Editing a minibinder against the transcriptional repressor SdpR

The target was the bacterial transcriptional repressor SdpR.

Target sequence: MDVIGALAEPARRRIAEVLLTGDASVGDLVDALRMSQPAVSKHLRVLRDAGVVTVRAHAQQRIYHLEAGPFRQLDAWLTPYRRLWSRHRDALGEHLLEEEP

Starting binder sequence: SLSDEEIRRIARELLEEAKREIRENPGDEEADRAAKALFLIAAALVAISLDPELIRMQAELLGIPVEELLKVMGPTEEDFEAYEEEFRQ

Co-folded model of the target and the binder:
């Protein structure tokens, strides 16, 4: 799935987190992430090519938007893993604590 | 696109981080949510790689047998044995 590869890079996950709270310009992302504009633009291109974000013109700015579709598909795919987590959450904590010296 | 080696490395790091979150912060809801997110991201990468070592690591994180994880992932036990044989060759 293209969305998984696009989000494997931590910087791109941070971009997605910012966009989750609202659409943003490149400048907004530069400010929020404290990354250079060329770096942010490169990550946005990867995200756009994967369909994770779209861009629109508004008030002479380019505004990026996080697309819900790829995440809904990923969420559906993750449902049985989420069930595994929920089913075993109490045992998970006890198991890992027993391994701690 | 990421190489197979990078996908496996990232998946390993996410699983180790999830384990660390739980061990260092027992009973903490925020740490549990972080570990859950890391586990779910790792699950996607593990499913792409189909690396037997990572599959075992993921099952160990949950405290379940690999067989139970495979039922969720889709591969059969026979498929898993074939993956292991492929990695030996």

Every gain, loss and neutral effect described here, like every structure, was computed rather than measured.

The first candidate changed phenylalanine 39 to leucine in helix 2 of the binder. The starting design could not be placed reliably on the target, so the old contacts were unknown. The candidate ranked lower. Its own placement was also uncertain, leaving no structural explanation.

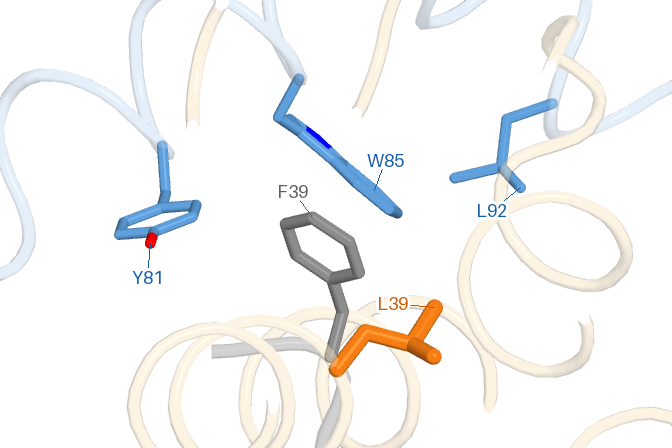
Phenylalanine 39 (gray) to leucine (orange), with target Tyr81, Trp85 and Leu92 in blue. Dashes in these pictures mark polar contacts in a single prediction; the text goes by what most predictions agree on, which may be fewer bonds.

The second candidate made two loop edits to the starting design, proline 26 to histidine and isoleucine 64 to asparagine. It was inferior by the score, and again no trustworthy complex showed why.

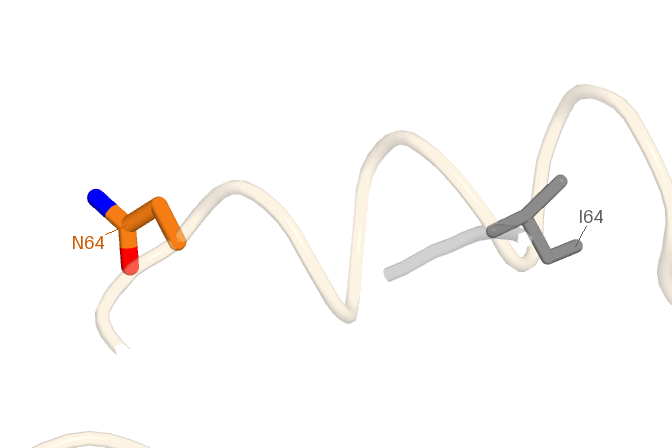
Isoleucine 64 to asparagine, with the old binder overlaid on the new pose and no target residue near enough to draw.

The third candidate changed isoleucine 10 to glutamate in helix 1 and glutamate 60 to asparagine in helix 3, both without known contacts. It ranked higher and became the running best. In the now well-defined complex, Glu10 lay against target Pro10 and formed a salt bridge with target Arg13. Asn60 hydrogen bonded to target His95 and Glu99, including a backbone bond with His95. The pair may have added a favorable charge near Arg13 and removed a repulsive one near Glu99, although neither edit was tested alone.

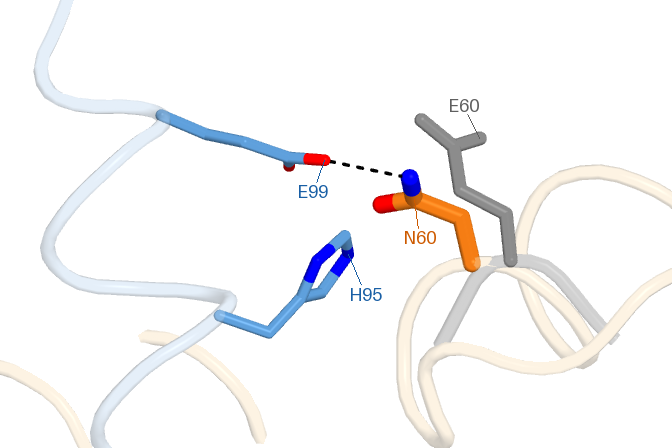
Glutamate 60 to asparagine, with target His95 and Glu99.

The fourth candidate changed leucine 2 to arginine and isoleucine 64 to glycine, both in loops. Leu2 had touched target Ala8 and Glu9, and Ile64 target His88. The edits were predicted to weaken binding greatly, and the placement became uncertain. Lost nonpolar contact at either site could have been responsible.

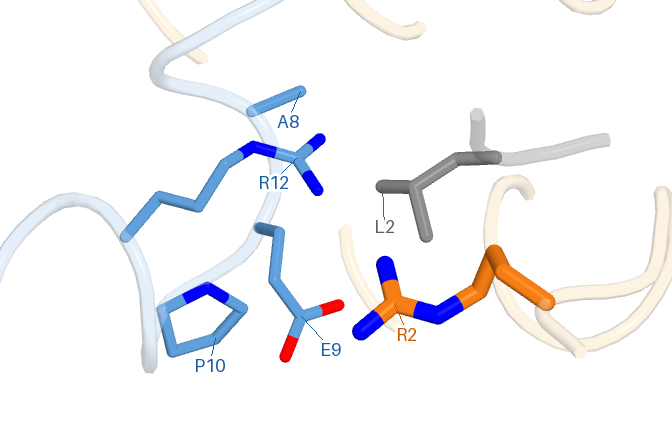
Leucine 2 to arginine, overlaid on the earlier pose, with target Ala8, Glu9, Pro10 and Arg12.

The fifth candidate changed aspartate 32 to serine in helix 2, where Asp32 had formed a salt bridge with target Arg89. It ranked far lower and yielded no dependable complex. Neutral serine could not replace the charge pair, which apparently mattered in this design.

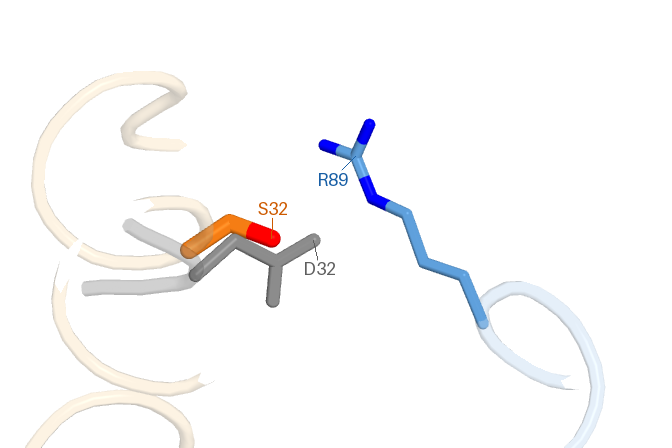
Aspartate 32 to serine, overlaid on the earlier pose, with target Arg89.

The sixth candidate combined lysine 19 to glutamate in helix 1 with lysine 36 to arginine in helix 2. Lys19 had touched target Leu96 and paired with target Glu99, while Lys36 had rested against target Arg82 and Trp85. The result was far inferior by the score, with no reliable placement. Glu19 may have repelled Glu99, and the larger positive group at 36 may have suited Arg82 poorly.

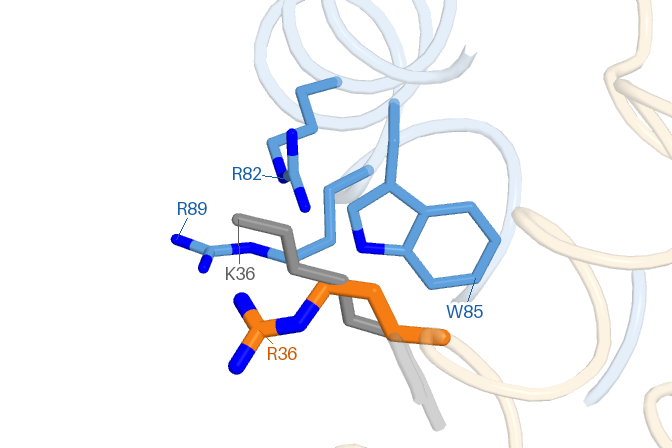
Lysine 36 to arginine, with target Arg82, Trp85 and Arg89.

The seventh candidate changed leucine 2 to methionine, beside target Ala8 and Glu9, and lysine 36 to glutamine, beside target Arg82 and Trp85. These edits were predicted to strengthen binding, and both were carried forward. Met2 kept leucine's partners and Gln36 touched only Trp85, while binder Asn60 lost its hydrogen bond to target Glu99. Removing a positive charge near Arg82 plausibly helped, but methionine may also have contributed.

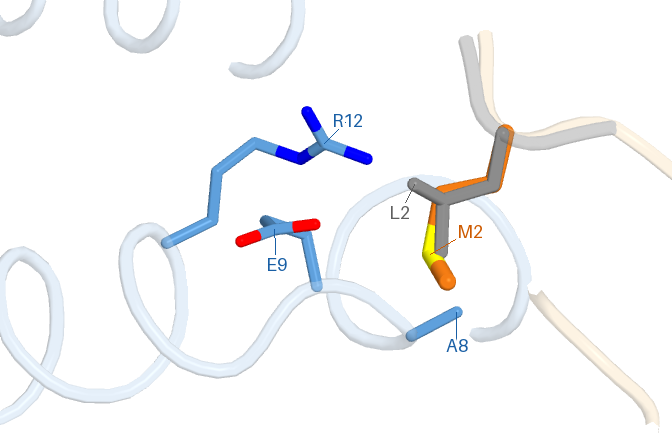
Leucine 2 to methionine, with target Ala8, Glu9 and Arg12.

The eighth candidate changed isoleucine 22 to arginine in helix 1 and alanine 35 to arginine in helix 2. Both old residues had contacted target Trp85, and Ile22 had also reached target Leu92 and Leu96. It ranked far lower and could not be positioned with confidence. This hydrophobic patch probably accommodated long, charged side chains poorly.

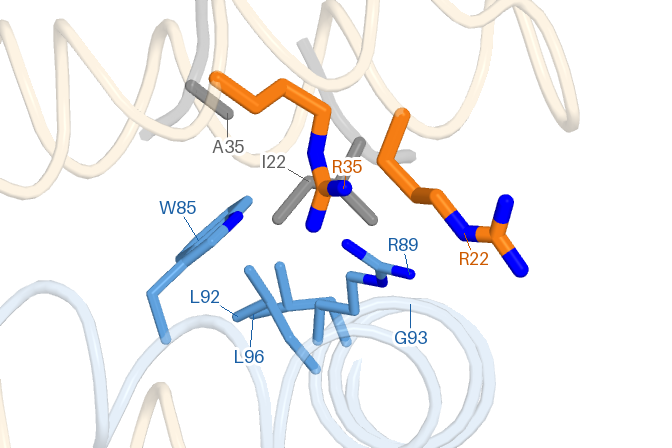
Isoleucine 22 to arginine and alanine 35 to arginine, with target Trp85, Arg89, Leu92 and Leu96.

The ninth candidate changed isoleucine 41 to tyrosine and alanine 43 to isoleucine in helix 2, where the old residues had touched target Arg13 and Tyr81, respectively. Binding was predicted to weaken sharply, and no clear arrangement emerged. Either enlargement could have crowded the helix against the target.

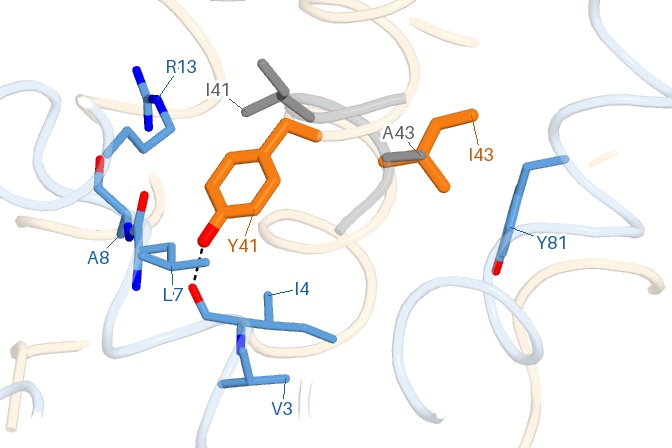
Isoleucine 41 to tyrosine and alanine 43 to isoleucine, with target Ile4, Leu7, Arg13 and Tyr81.

The tenth candidate changed glycine 63 to tyrosine, at a loop position that had only grazed target His95. It ranked about level with the running best and was not kept. Tyr63 settled against target Leu92 and His95, but binder Asn60 lost its backbone hydrogen bond with His95, so gain and loss may have cancelled.

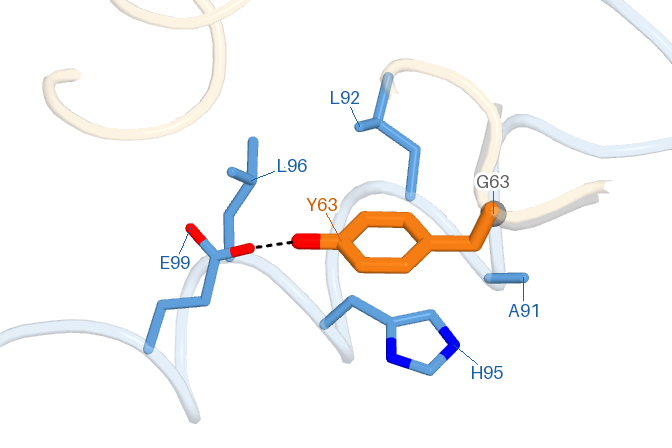
Glycine 63 to tyrosine, with target Leu92, His95, Leu96 and Glu99.

The eleventh candidate changed glutamate 10 to arginine and aspartate 32 to alanine. Glu10 had engaged target Pro10 and Arg13, whereas Asp32 by then only brushed target Trp85 and Arg89. It was inferior by the score. Arg10 instead touched target Ala8 and formed a salt bridge with target Glu9, and Ala32 remained marginal. The new charge pair may have been a poor substitute, although losing the charge at 32 could also have mattered.

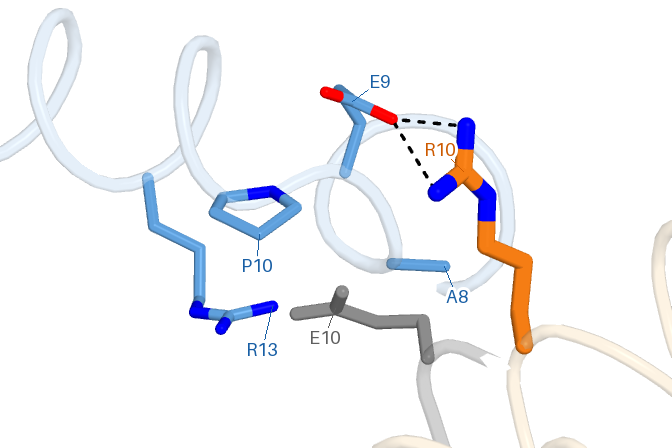
Glutamate 10 to arginine, with target Ala8, Glu9, Pro10 and Arg13.

The twelfth candidate returned methionine 2 to leucine and changed alanine 43 to isoleucine. Met2 had lain against target Ala8 and Glu9, and Ala43 against target Tyr81. It ranked far lower. Ile43 still met Tyr81, but Leu2 scarcely reached target Gly5 and Ala8, and binder Glu10 lost its packing against target Pro10. Because leucine had fitted at position 2 earlier, bulk at 43 may have shifted the binder.

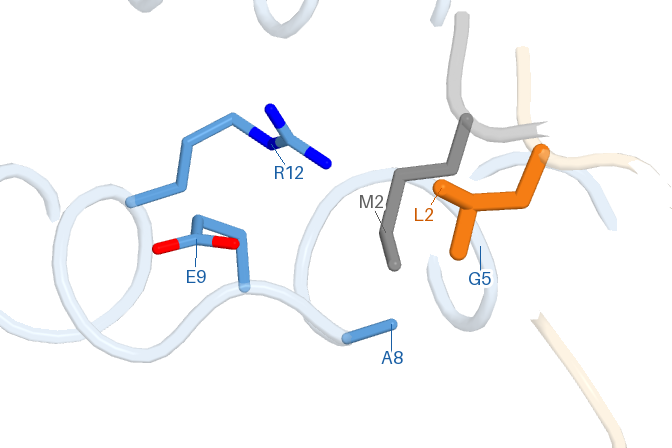
Methionine 2 to leucine, with target Gly5, Ala8, Glu9 and Arg12.

The thirteenth candidate changed glutamine 36 to arginine and, in helix 4, valine 72 to alanine. Gln36 had touched target Trp85, and Val72 had covered target Pro80, Tyr81 and Leu84. The pair was predicted to weaken binding. Arg36 retained Trp85 but pressed its positive charge close to target Arg82, and Ala72 reached only Leu84. Repulsion and lost packing were both plausible causes.

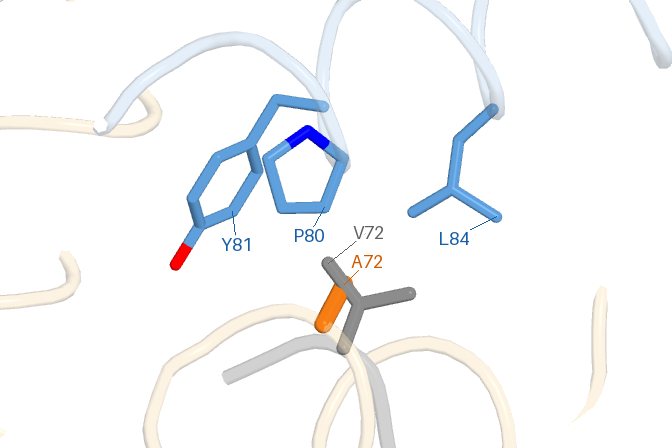
Valine 72 to alanine, with target Pro80, Tyr81 and Leu84.

The fourteenth candidate changed alanine 43 to valine and isoleucine 48 to serine, at helix 2 positions that had contacted target Tyr81 and Ile4, respectively. By the score it was far inferior. Val43 touched target Trp77 as well as Tyr81, but Ser48 held no persistent contact, and binder Lys19 lost its salt bridge to target Glu99. Uncovering Ile4, crowding at 43 or both probably outweighed the added contact.

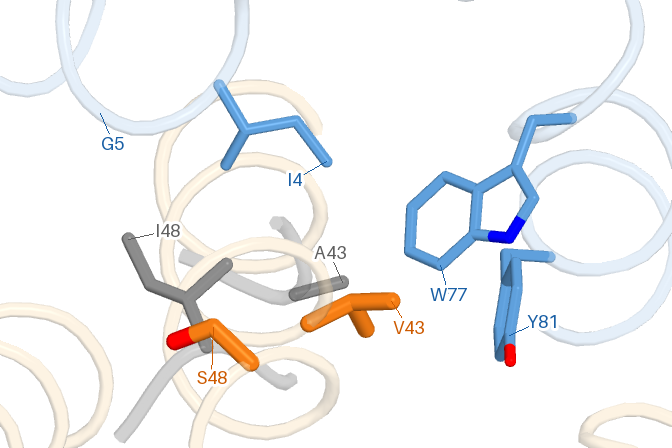
Alanine 43 to valine and isoleucine 48 to serine, with target Ile4, Gly5, Trp77 and Tyr81.

The fifteenth candidate repeated phenylalanine 39 to leucine, now in a design where Phe39 lay against target Tyr81 and Trp85. It ranked far lower, and its placement was unreliable. The smaller, nonaromatic leucine presumably could not span the two target rings as phenylalanine had.

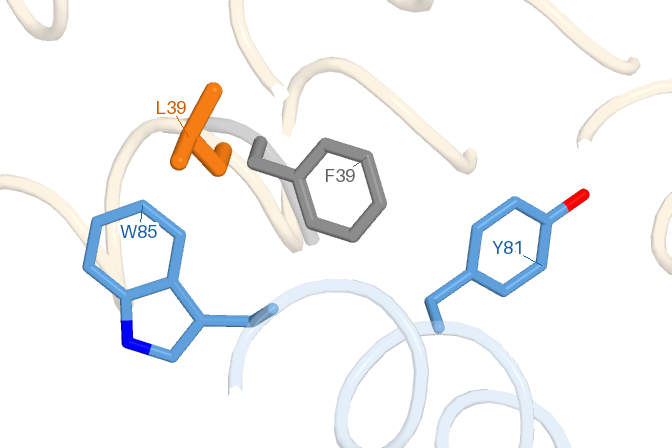
Phenylalanine 39 to leucine, with target Tyr81 and Trp85.

The sixteenth candidate changed isoleucine 41 to methionine, where Ile41 had touched target Arg13. This edit was predicted to strengthen binding greatly and was kept. Met41 retained Arg13 and also reached target Leu7, although binder Ala44 lost its packing against target Trp77. The flexible, unbranched side chain probably entered a space that isoleucine could not reach and that the rigid tyrosine tried earlier may not have fitted.

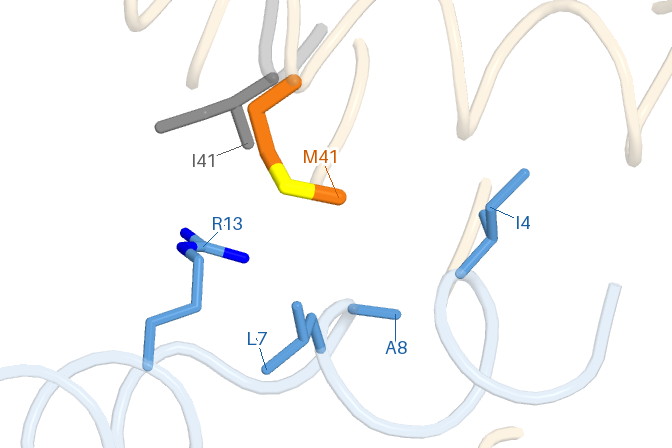
Isoleucine 41 to methionine, with target Ile4, Leu7, Ala8 and Arg13.

This candidate was the overall best, ranking far higher than the start and having a confidently predicted interface. Its retained edits gave it Met2, Glu10, Gln36, Met41 and Asn60.

Final binder sequence: SMSDEEIRREARELLEEAKREIRENPGDEEADRAAQALFLMAAALVAISLDPELIRMQANLLGIPVEELLKVMGPTEEDFEAYEEEFRQ

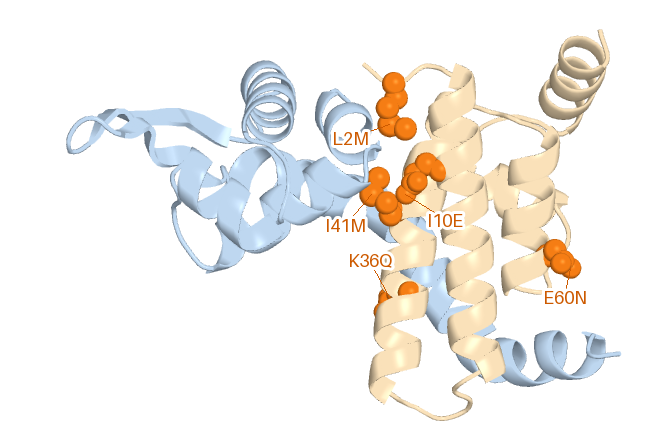
The final complex, with the target pale blue, the binder pale orange and side chains that differ from the start as orange spheres.

The predictions favored a largely hydrophobic interface centered on binder helix 2. Single edits gave the clearest support for aromatic Phe39 against target Tyr81 and Trp85, and flexible Met41 against target Leu7 and Arg13. Paired edits suggested keeping binder positions 35 and 43 small, and retaining nonpolar side chains at 2, 22, 48, 64 and 72 to cover target Ala8, Leu92, Ile4, His88 and Tyr81, respectively.

Around that core, the predictions favored an acid at binder position 10 facing target Arg13, and neutral amides at 36 and 60 beside target Trp85 and His95. They disfavored designs that put charge into the hydrophobic patch, set like charges beside target Arg82 or Glu99, removed the acid at binder position 32, or trimmed side chains already packed against the target.